# Mutating a nanobody against an Oxyrrhis marina CS domain

The target was a CS domain-containing protein from Oxyrrhis marina.

Target sequence: MAAPLADQGLYSEKPDVNVGRLATSVQERKEWVASVGHWREIETGVSFAESERRVTVYLPLPGIQDLPQGNICVWLTECSAEVRVVDLHGHNFVFAAPELYAPIDAEASEYRVGSDKVVLKLAKRASARGWDRWERIRR

Starting nanobody, numbered sequentially: QVQLQESGGGLVQAGGSLRLSCKASGITVSDYDMTWYRQAPGKERELVALINEDGDPATVDSVKGRFTISRDNVQNTVYLEMNNLKPEDTAVYYCNADMLRGSSSYWGQGTQVTVSS

Predicted complex (target, then binder):
């Protein structure tokens, strides 16, 4: 895919952070993912920082700061996170956490682009005891 | 005129320790995400450790438990404490400052770390 469809008019009224063209349904996202082609997993160098109320995930993606923002798609729910990057130096990348370690408040969560990385700022959802510590990103 | 000056690199035997420093001028380190990257010959630059503006640290799995990032706001300096060093840690280590909301990004010149087996 040469260019993103940044003006598709997709809405996210719920847990995601205005993330992209596939926000309308899980099935449409699956079809789009298959249609794009081969995806490389973002595994090496992933890290996170934890505070009382937030988990911040750092996804290493050299050169990402020069990519059009429409090529970056992020889906957040209360229990999952997925980032897909299209056409970064001719390759497509995915980070998927289909079961996050603990629930998040997706509406209070966001993403940002930094030097050679994407930053997911995940707002923790309070439990009966406050905010749970995260020992890892995935359950 | 922003400057990030790395120091503390050198030659060390496997199993040894080093402490890298990144002294900043022209910016206040606590306003930035401060990151250590490294680049070995023939490899892409990779993130090693970061301390965000809130003071929360992060490290990649390959150095977790061995490397510790910290920040001294009085000295305006970020540190990378490296313990139990391995030959695969050999690289030039770079300090980076990102202000994500403002898209400002600054890099140091790098300091060489060489770990002999």
């Amino acid at each position: 895919m040469a260019a993103p469809l940044a003006d598709q008019g997709l809405y996210s009224e719920k847990p995601d952070v205005n993330v992209g063209r596939l926000a309308t349904s899980v099935q449409e996202r699956k079809e789009w993912v298959a249609s794009v082609g081969h995806w490389r997993e973002i595994e090496t160098g992933v890290s996170f920082a934890e505070s009382e109320r937030r988990v911040t995930v750092y996804l290493p993606l050299p050169g990402i700061q020069d990519l059009p923002q429409g090529n970056i798609c992020v889906w957040l729910t209360e229990c999952s996170a997925e980032v897909r990057v299209v056409d970064l130096h001719g390759h497509n990348f995915v980070f998927a956490a289909p079961e996050l370690y603990a629930p998040i408040d997706a509406e209070a969560s966001e993403y940002r682009v930094g030097s050679d990385k994407v930053v997911l700022k995940l707002a923790k959802r309070a439990s009966a005891r406050g905010w749970d510590r995260w020992e890892r990103i995935r359950r | 005129q922003v400057q990030l000056q790395e120091s503390g690199g050198g030659l060390v035997q496997a199993g040894g320790s080093l402490r890298l420093s990144c002294k900043a001028s022209g910016i206040t380190v606590s306003d930035y995400d401060m990151t250590w990257y490294r680049q070995a010959p023939g490899k892409e630059r990779e993130l090693v450790a970061l301390i965000n503006e809130d003071g929360d640290p992060a490290t990649v799995d390959s150095v977790k438990g061995r490397f510790t990032i910290s920040r001294d706001n009085v000295q305006n300096t970020v540190y990378l404490e490296m313990n139990n060093l391995k030959p695969e840690d050999t690289a030039v280590y770079y300090c980076n400052a990102d202000m994500l909301r403002g898209s400002s990004s600054y890099w140091g010149q790098g300091t060489q770390v060489t770990v002999s087996s």

All structures and binding changes here were predicted by computation, not measured.

## Candidate 1: Asp98Ser + Ser105Asn

In the binder's CDR3, Asp98 formed a salt bridge with target Lys117, and both Asp98 and Ser105 hydrogen-bonded to target Ser115. The candidate scored far below the starting design, which remained the running best. No reliable binding pose emerged, possibly because serine lacked the charge to pair with the lysine.

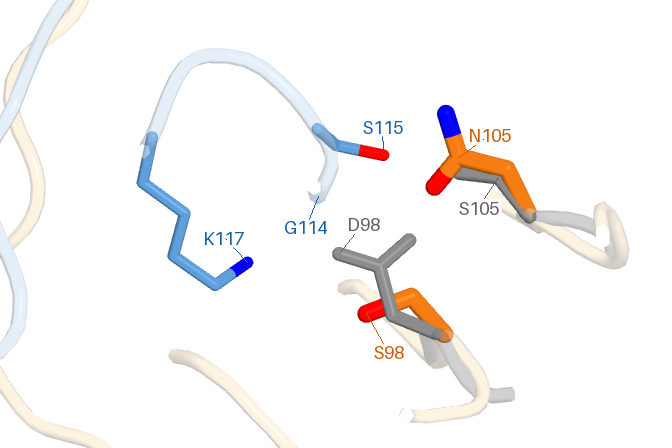
Asp98Ser + Ser105Asn overlaid on the earlier pose near target Ser115 and Lys117, with old side chains gray, new ones orange and target residues blue. These views use one predicted model apiece and draw its polar contacts as dashes; some don't hold up in repeat predictions, and the text doesn't count them.

## Candidate 2: Ala58Gly + Asp98Glu

Binder Ala58, in CDR2, rested against target Phe48, Ala49 and Tyr58, while Asp98 held target Ser115 and Lys117. This pair was inferior to the running best by the score. The binder shifted: Gly58 only grazed the target, Glu98 paired with target Arg112 instead, and framework Arg45 lost its salt bridge to target Asp116. Keeping the negative charge apparently did not suffice.

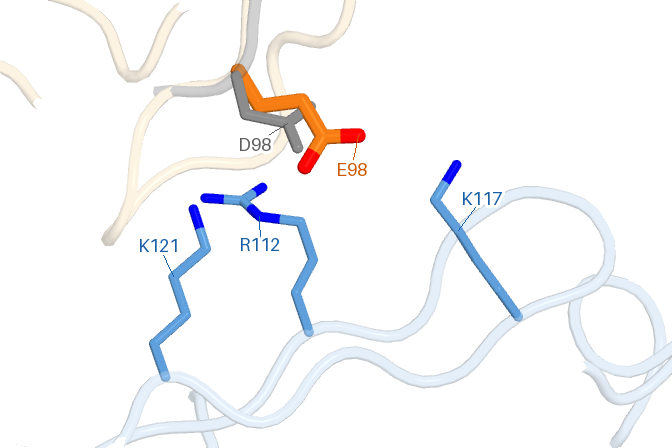
Asp98Glu with target Arg112, Lys117 and Lys121, the old binder superposed on the new pose.

## Candidate 3: Asp56His + Arg101Leu

CDR2 residue Asp56 lay against target Glu50 and Ser51. CDR3 residue Arg101 paired with target Glu110 but also neared the like-charged Lys121. The score fell far below the running best, and the model could not place the binder confidently. A bulky histidine or the lost salt bridge could have been responsible.

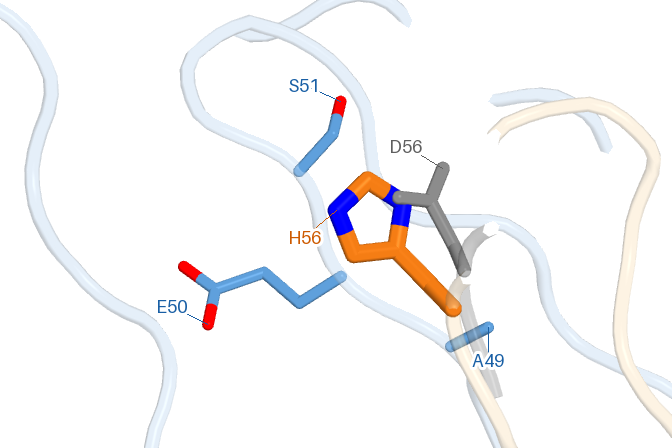
Asp56His beside target Ala49, Glu50 and Ser51.

## Candidate 4: Asp56Leu + Ser105Gln

These mutations replaced the binder's Asp56, beside target Glu50 and Ser51, and Ser105, a hydrogen-bond partner of target Ser115. By the score, the result was far inferior to the running best. Its pose was uncertain; leucine may have suited its polar neighbours poorly, or glutamine may have been too long.

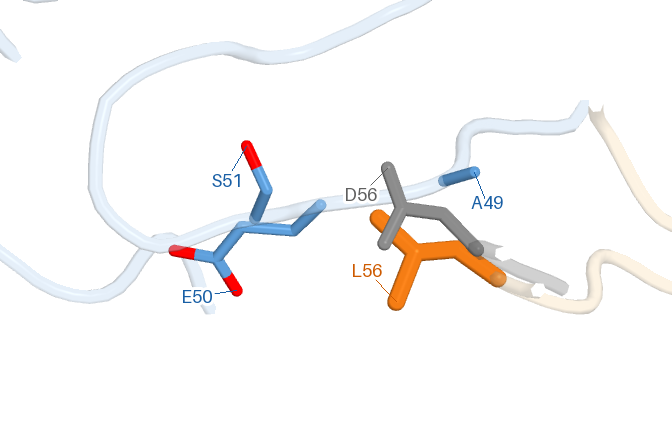
Asp56Leu near target Glu50 and Ser51.

## Candidate 5: Thr35Ser + Asp98Val

Thr35, in the binder's CDR1, only brushed target Lys117, whereas Asp98 bonded to both that lysine and target Ser115. The candidate scored far below the running best and had no dependable pose. Valine's inability to make those side-chain bonds was the likelier cause.

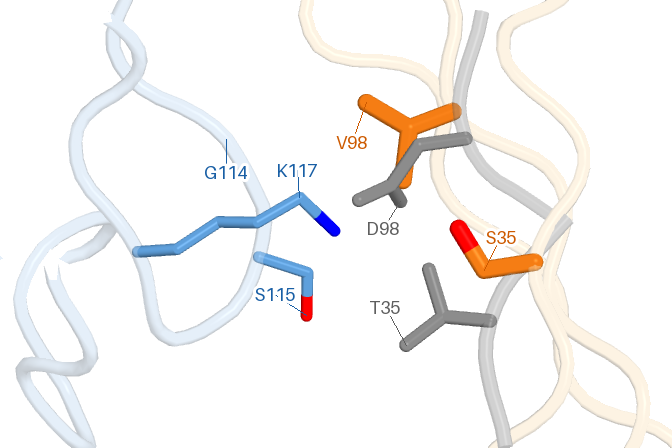
Thr35Ser + Asp98Val by target Gly114, Ser115 and Lys117.

## Candidate 6: Thr35Glu + Leu50Ile

Binder Thr35 lightly touched target Lys117, and CDR2 residue Leu50 leaned on target Tyr58. Together the mutations scored below the running best. Glu35 gained a salt bridge to Lys117, but the pose moved and Ile50 merely skimmed target Thr56. Binder Tyr37 and Asn52 lost hydrogen bonds to the target's Ser115 backbone and Tyr58, respectively, perhaps outweighing the gains.

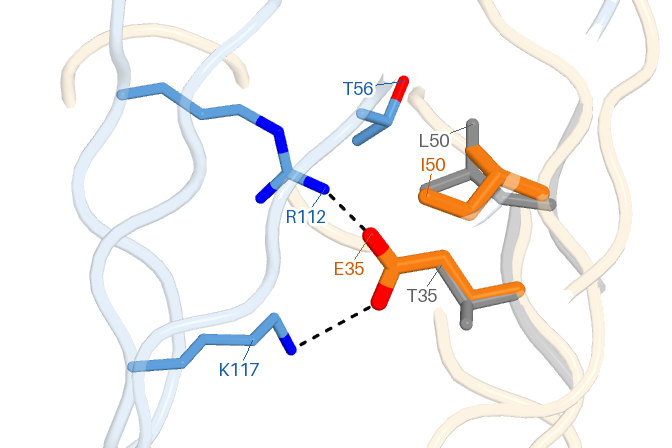
Thr35Glu + Leu50Ile with target Thr56, Arg112 and Lys117, the old binder superposed on the new pose.

## Candidate 7: Thr35Glu + Asp56His

Binder Thr35 sat at the edge of target Lys117, and Asp56 against target Glu50 and Ser51. This combination proved far inferior to the running best by the score. No credible pose was found. Both mutations had already appeared in lower-scoring candidates, so neither could be singled out.

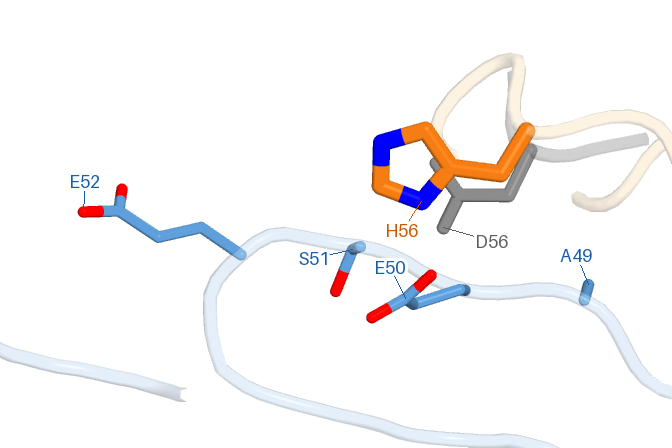
Asp56His overlaid on the earlier pose near target Glu50, Ser51 and Glu52.

## Candidate 8: Asp56Asn + Ala58Gly

Both CDR2 positions met the same target strand, Asp56 at Glu50 and Ser51, and Ala58 at Phe48 and Ala49, with target Tyr58 alongside. The candidate landed far below the running best in score, without a trustworthy pose. Glycine may have removed useful packing and loosened the backbone.

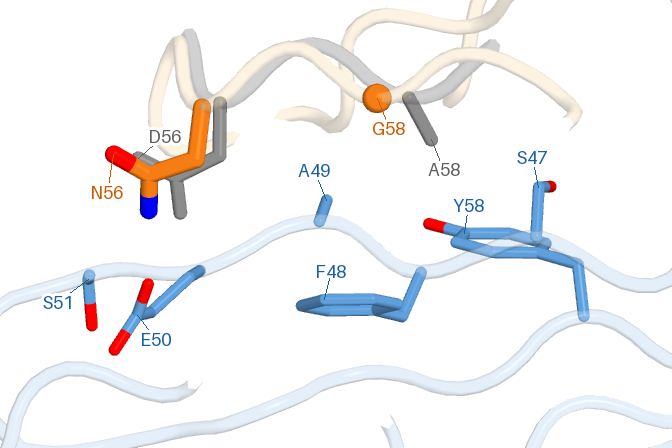
Asp56Asn + Ala58Gly along target Ser47 to Ser51 and Tyr58.

## Candidate 9: Pro57Tyr + Ala58Lys

In CDR2, Pro57 made glancing contact with target Phe48 and Ala49, where Ala58 packed closely. The running best scored far above this candidate, whose placement was unresolved. Lysine may have crowded a space suited to a methyl group, and losing proline could have reshaped the loop.

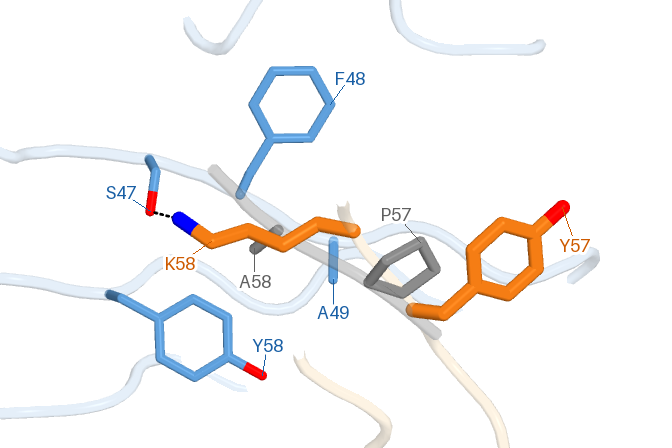
Pro57Tyr + Ala58Lys facing target Phe48, Ala49 and Tyr58.

## Candidate 10: Asp56Asn + Ser103Asn

Binder Asp56 touched target Glu50 and Ser51, while Ser103 in CDR3 had no lasting target contact. The candidate was superior by the score and became the running best, carrying both mutations forward. Asn56 kept the same neighbours and Asn103 stayed free. Removing a negative charge beside Glu50 plausibly helped, though its effect was not isolated. This also pointed to Ala58Gly as the liability in candidate 8.

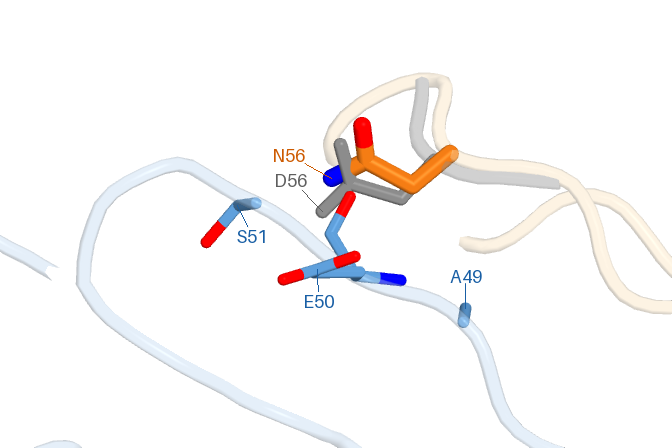
Asp56Asn next to target Ala49, Glu50 and Ser51.

## Candidate 11: Glu53Leu + Arg101Tyr

In the new running best, CDR2 residue Glu53 just reached target Lys121, and binder Arg101 sat near the like-charged target Arg112. The mutated pair scored far below that design. Leu53 lost contact, although Tyr101 hydrogen-bonded to target Glu110 and Lys121 and packed against Arg112. The contacts did not explain so large a drop.

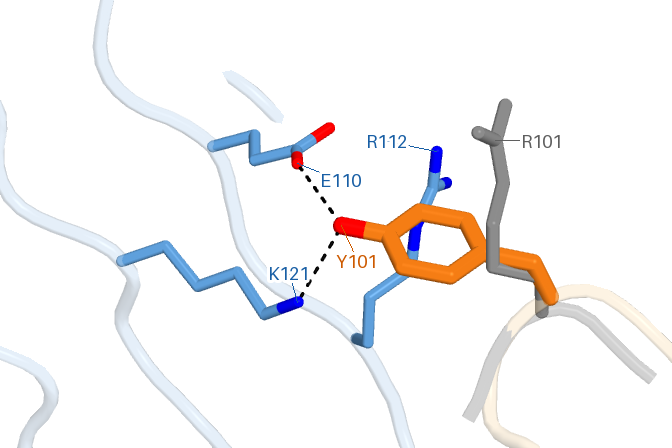
Arg101Tyr among target Glu110, Arg112 and Lys121.

## Candidate 12: Thr59Val + Leu100Arg

CDR2 residue Thr59 grazed target Ser47, and CDR3 residue Leu100 lay on target Arg112 and Val119. By the score, this candidate was far inferior to the running best. Val59 still grazed Ser47, while Arg100 made a backbone hydrogen bond to Arg112 but lost the packing. A positive side chain probably suited this partly hydrophobic, already basic patch poorly.

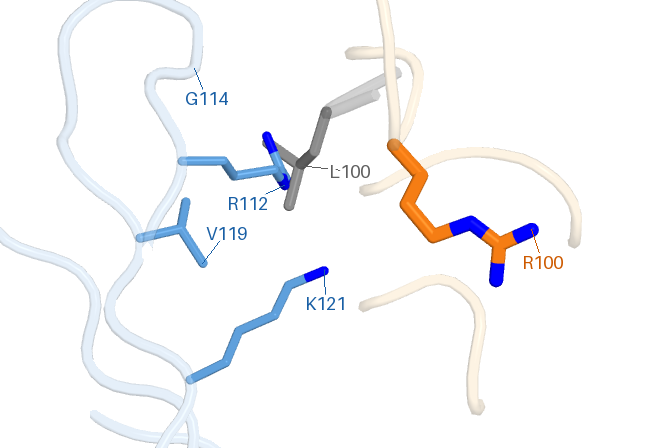
Leu100Arg near target Arg112, Val119 and Lys121.

## Candidate 13: Ala58Trp + Arg101Ser

Binder Ala58 nestled against target Phe48, Ala49 and Tyr58, and Arg101 lay close to target Arg112. The score came out far below the running best, with no convincing pose. Tryptophan was probably too large, though replacing Arg101 may also have hurt.

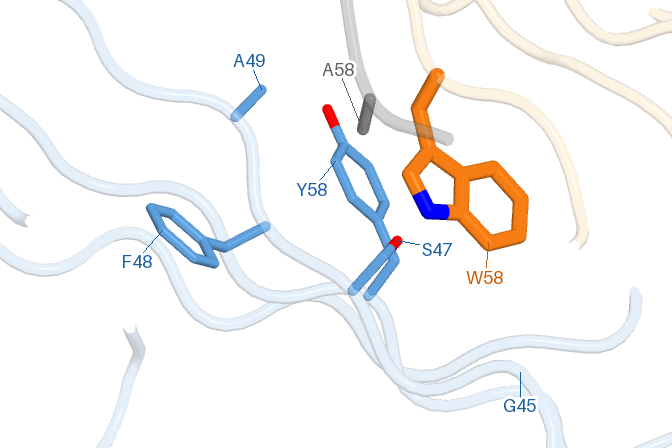
Ala58Trp by target Ser47, Phe48, Ala49 and Tyr58.

## Candidate 14: Asp98Gln + Ser105Ala

Binder Asp98 contacted target Gly114, hydrogen-bonded to Ser115 and paired with Lys117; Ser105 also bonded to target Ser115. The candidate was inferior to the running best by the score. Gln98 preserved the hydrogen bonds but not the salt bridge, and Ala105 kept only faint contact. The missing charge was a plausible cause.

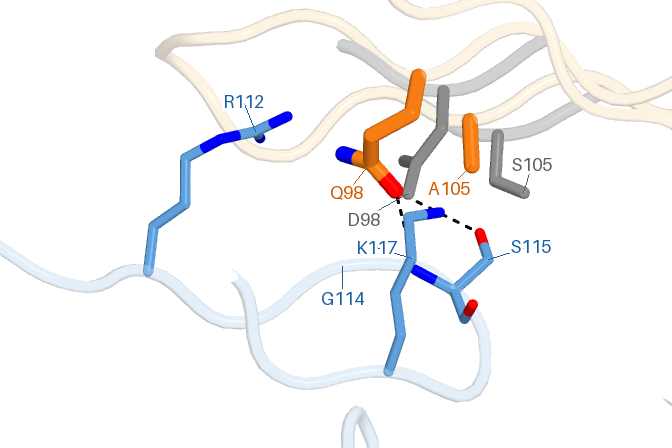
Asp98Gln + Ser105Ala around target Gly114, Ser115 and Lys117.

## Candidate 15: Thr59Ile + Leu100Phe

Binder Thr59 lightly met target Ser47, and Leu100 covered target Arg112 and Val119. Scoring above the running best, this candidate replaced it, and both mutations were retained. Ile59 remained peripheral, but Phe100 extended the packing to target Glu110 and Lys121. The backbones of binder Phe100 and Gly102 also hydrogen-bonded to Arg112. The broad ring, lying across valine and the carbon stems of charged side chains, probably supplied most of the gain.

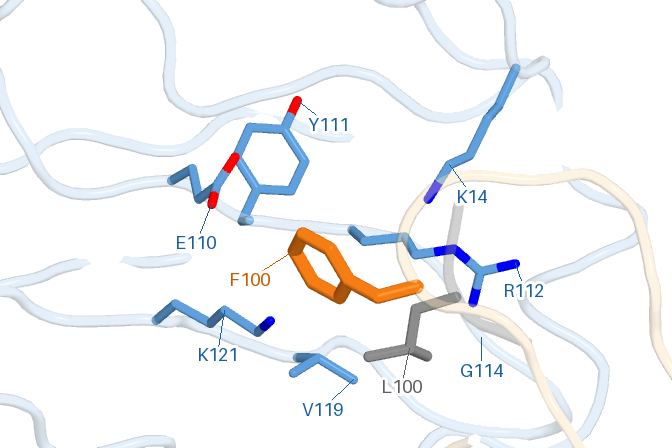
Leu100Phe with target Glu110, Arg112, Val119 and Lys121.

## Candidate 16: Leu50Val + Ser105Ala

Binder Leu50 now touched target Tyr58 and Lys117, and Ser105 still hydrogen-bonded to target Ser115. This pair scored above the running best and took its place. Val50 touched only Tyr58, and Ala105 gave up the hydrogen bond. Binder Asn96 bonded to Ser115 instead and Ala58 gained target Ser47, though Asn52 lost its bond to Tyr58. Smaller side chains may have let the surfaces settle together. Ser105Ala's presence here suggested that Asp98Gln had been the burden in candidate 14.

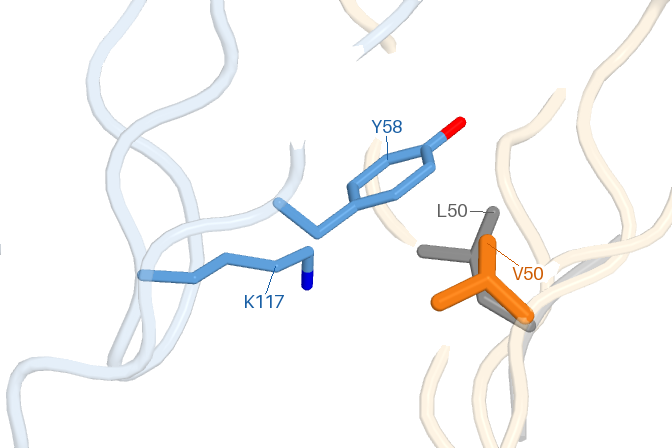
Leu50Val beside target Tyr58 and Lys117.

## The overall best design

Candidate 16 was the best overall, scoring far above the start with a confidently predicted interface. It carried Leu50Val + Asp56Asn + Thr59Ile + Leu100Phe + Ser103Asn + Ser105Ala.

Final sequence: QVQLQESGGGLVQAGGSLRLSCKASGITVSDYDMTWYRQAPGKERELVAVINEDGNPAIVDSVKGRFTISRDNVQNTVYLEMNNLKPEDTAVYYCNADMFRGNSAYWGQGTQVTVSS

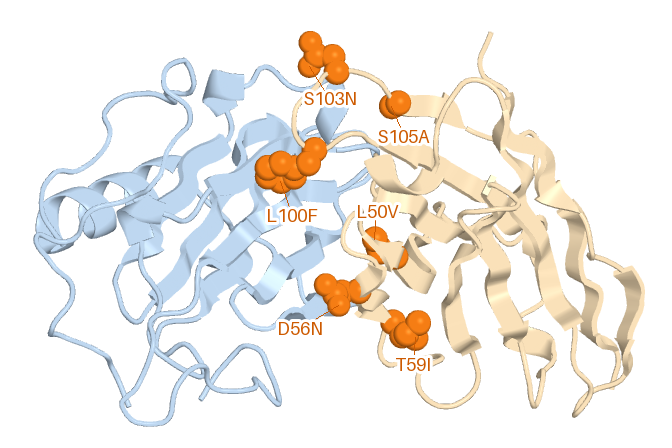
The final complex, target pale blue and binder pale orange, with side chains that differ from the start as orange spheres.

## What the target wants from a binder

The predictions favored a polar anchor around the target's Ser115, Asp116 and Lys117. Binder Asp98 supplied a short acidic side chain there, supported by hydrogen bonds from Tyr37 and Asn96 and a salt bridge from Arg45. Every candidate replacing Asp98 scored lower, even with glutamate.

Over target Arg112 and Val119, they favored a broad hydrophobic residue at binder position 100, with phenylalanine the best tried. Nearby, binder Arg101 paired with target Glu110 and Glu53 with target Lys121.

Along target Ser47 to Ser51 and Tyr58, compact binder residues fared best: valine at 50, neutral polar asparagine at 56 and alanine at 58. Position 105 could do without its hydroxyl, while 59 and 103 made little or no contact.

The predictions argued against glycine or bulk at binder position 58, histidine or leucine at 56, glutamate at 35, positive charge at 100 and replacing Arg101. Because all mutations came in pairs, these single-position preferences remained inferences.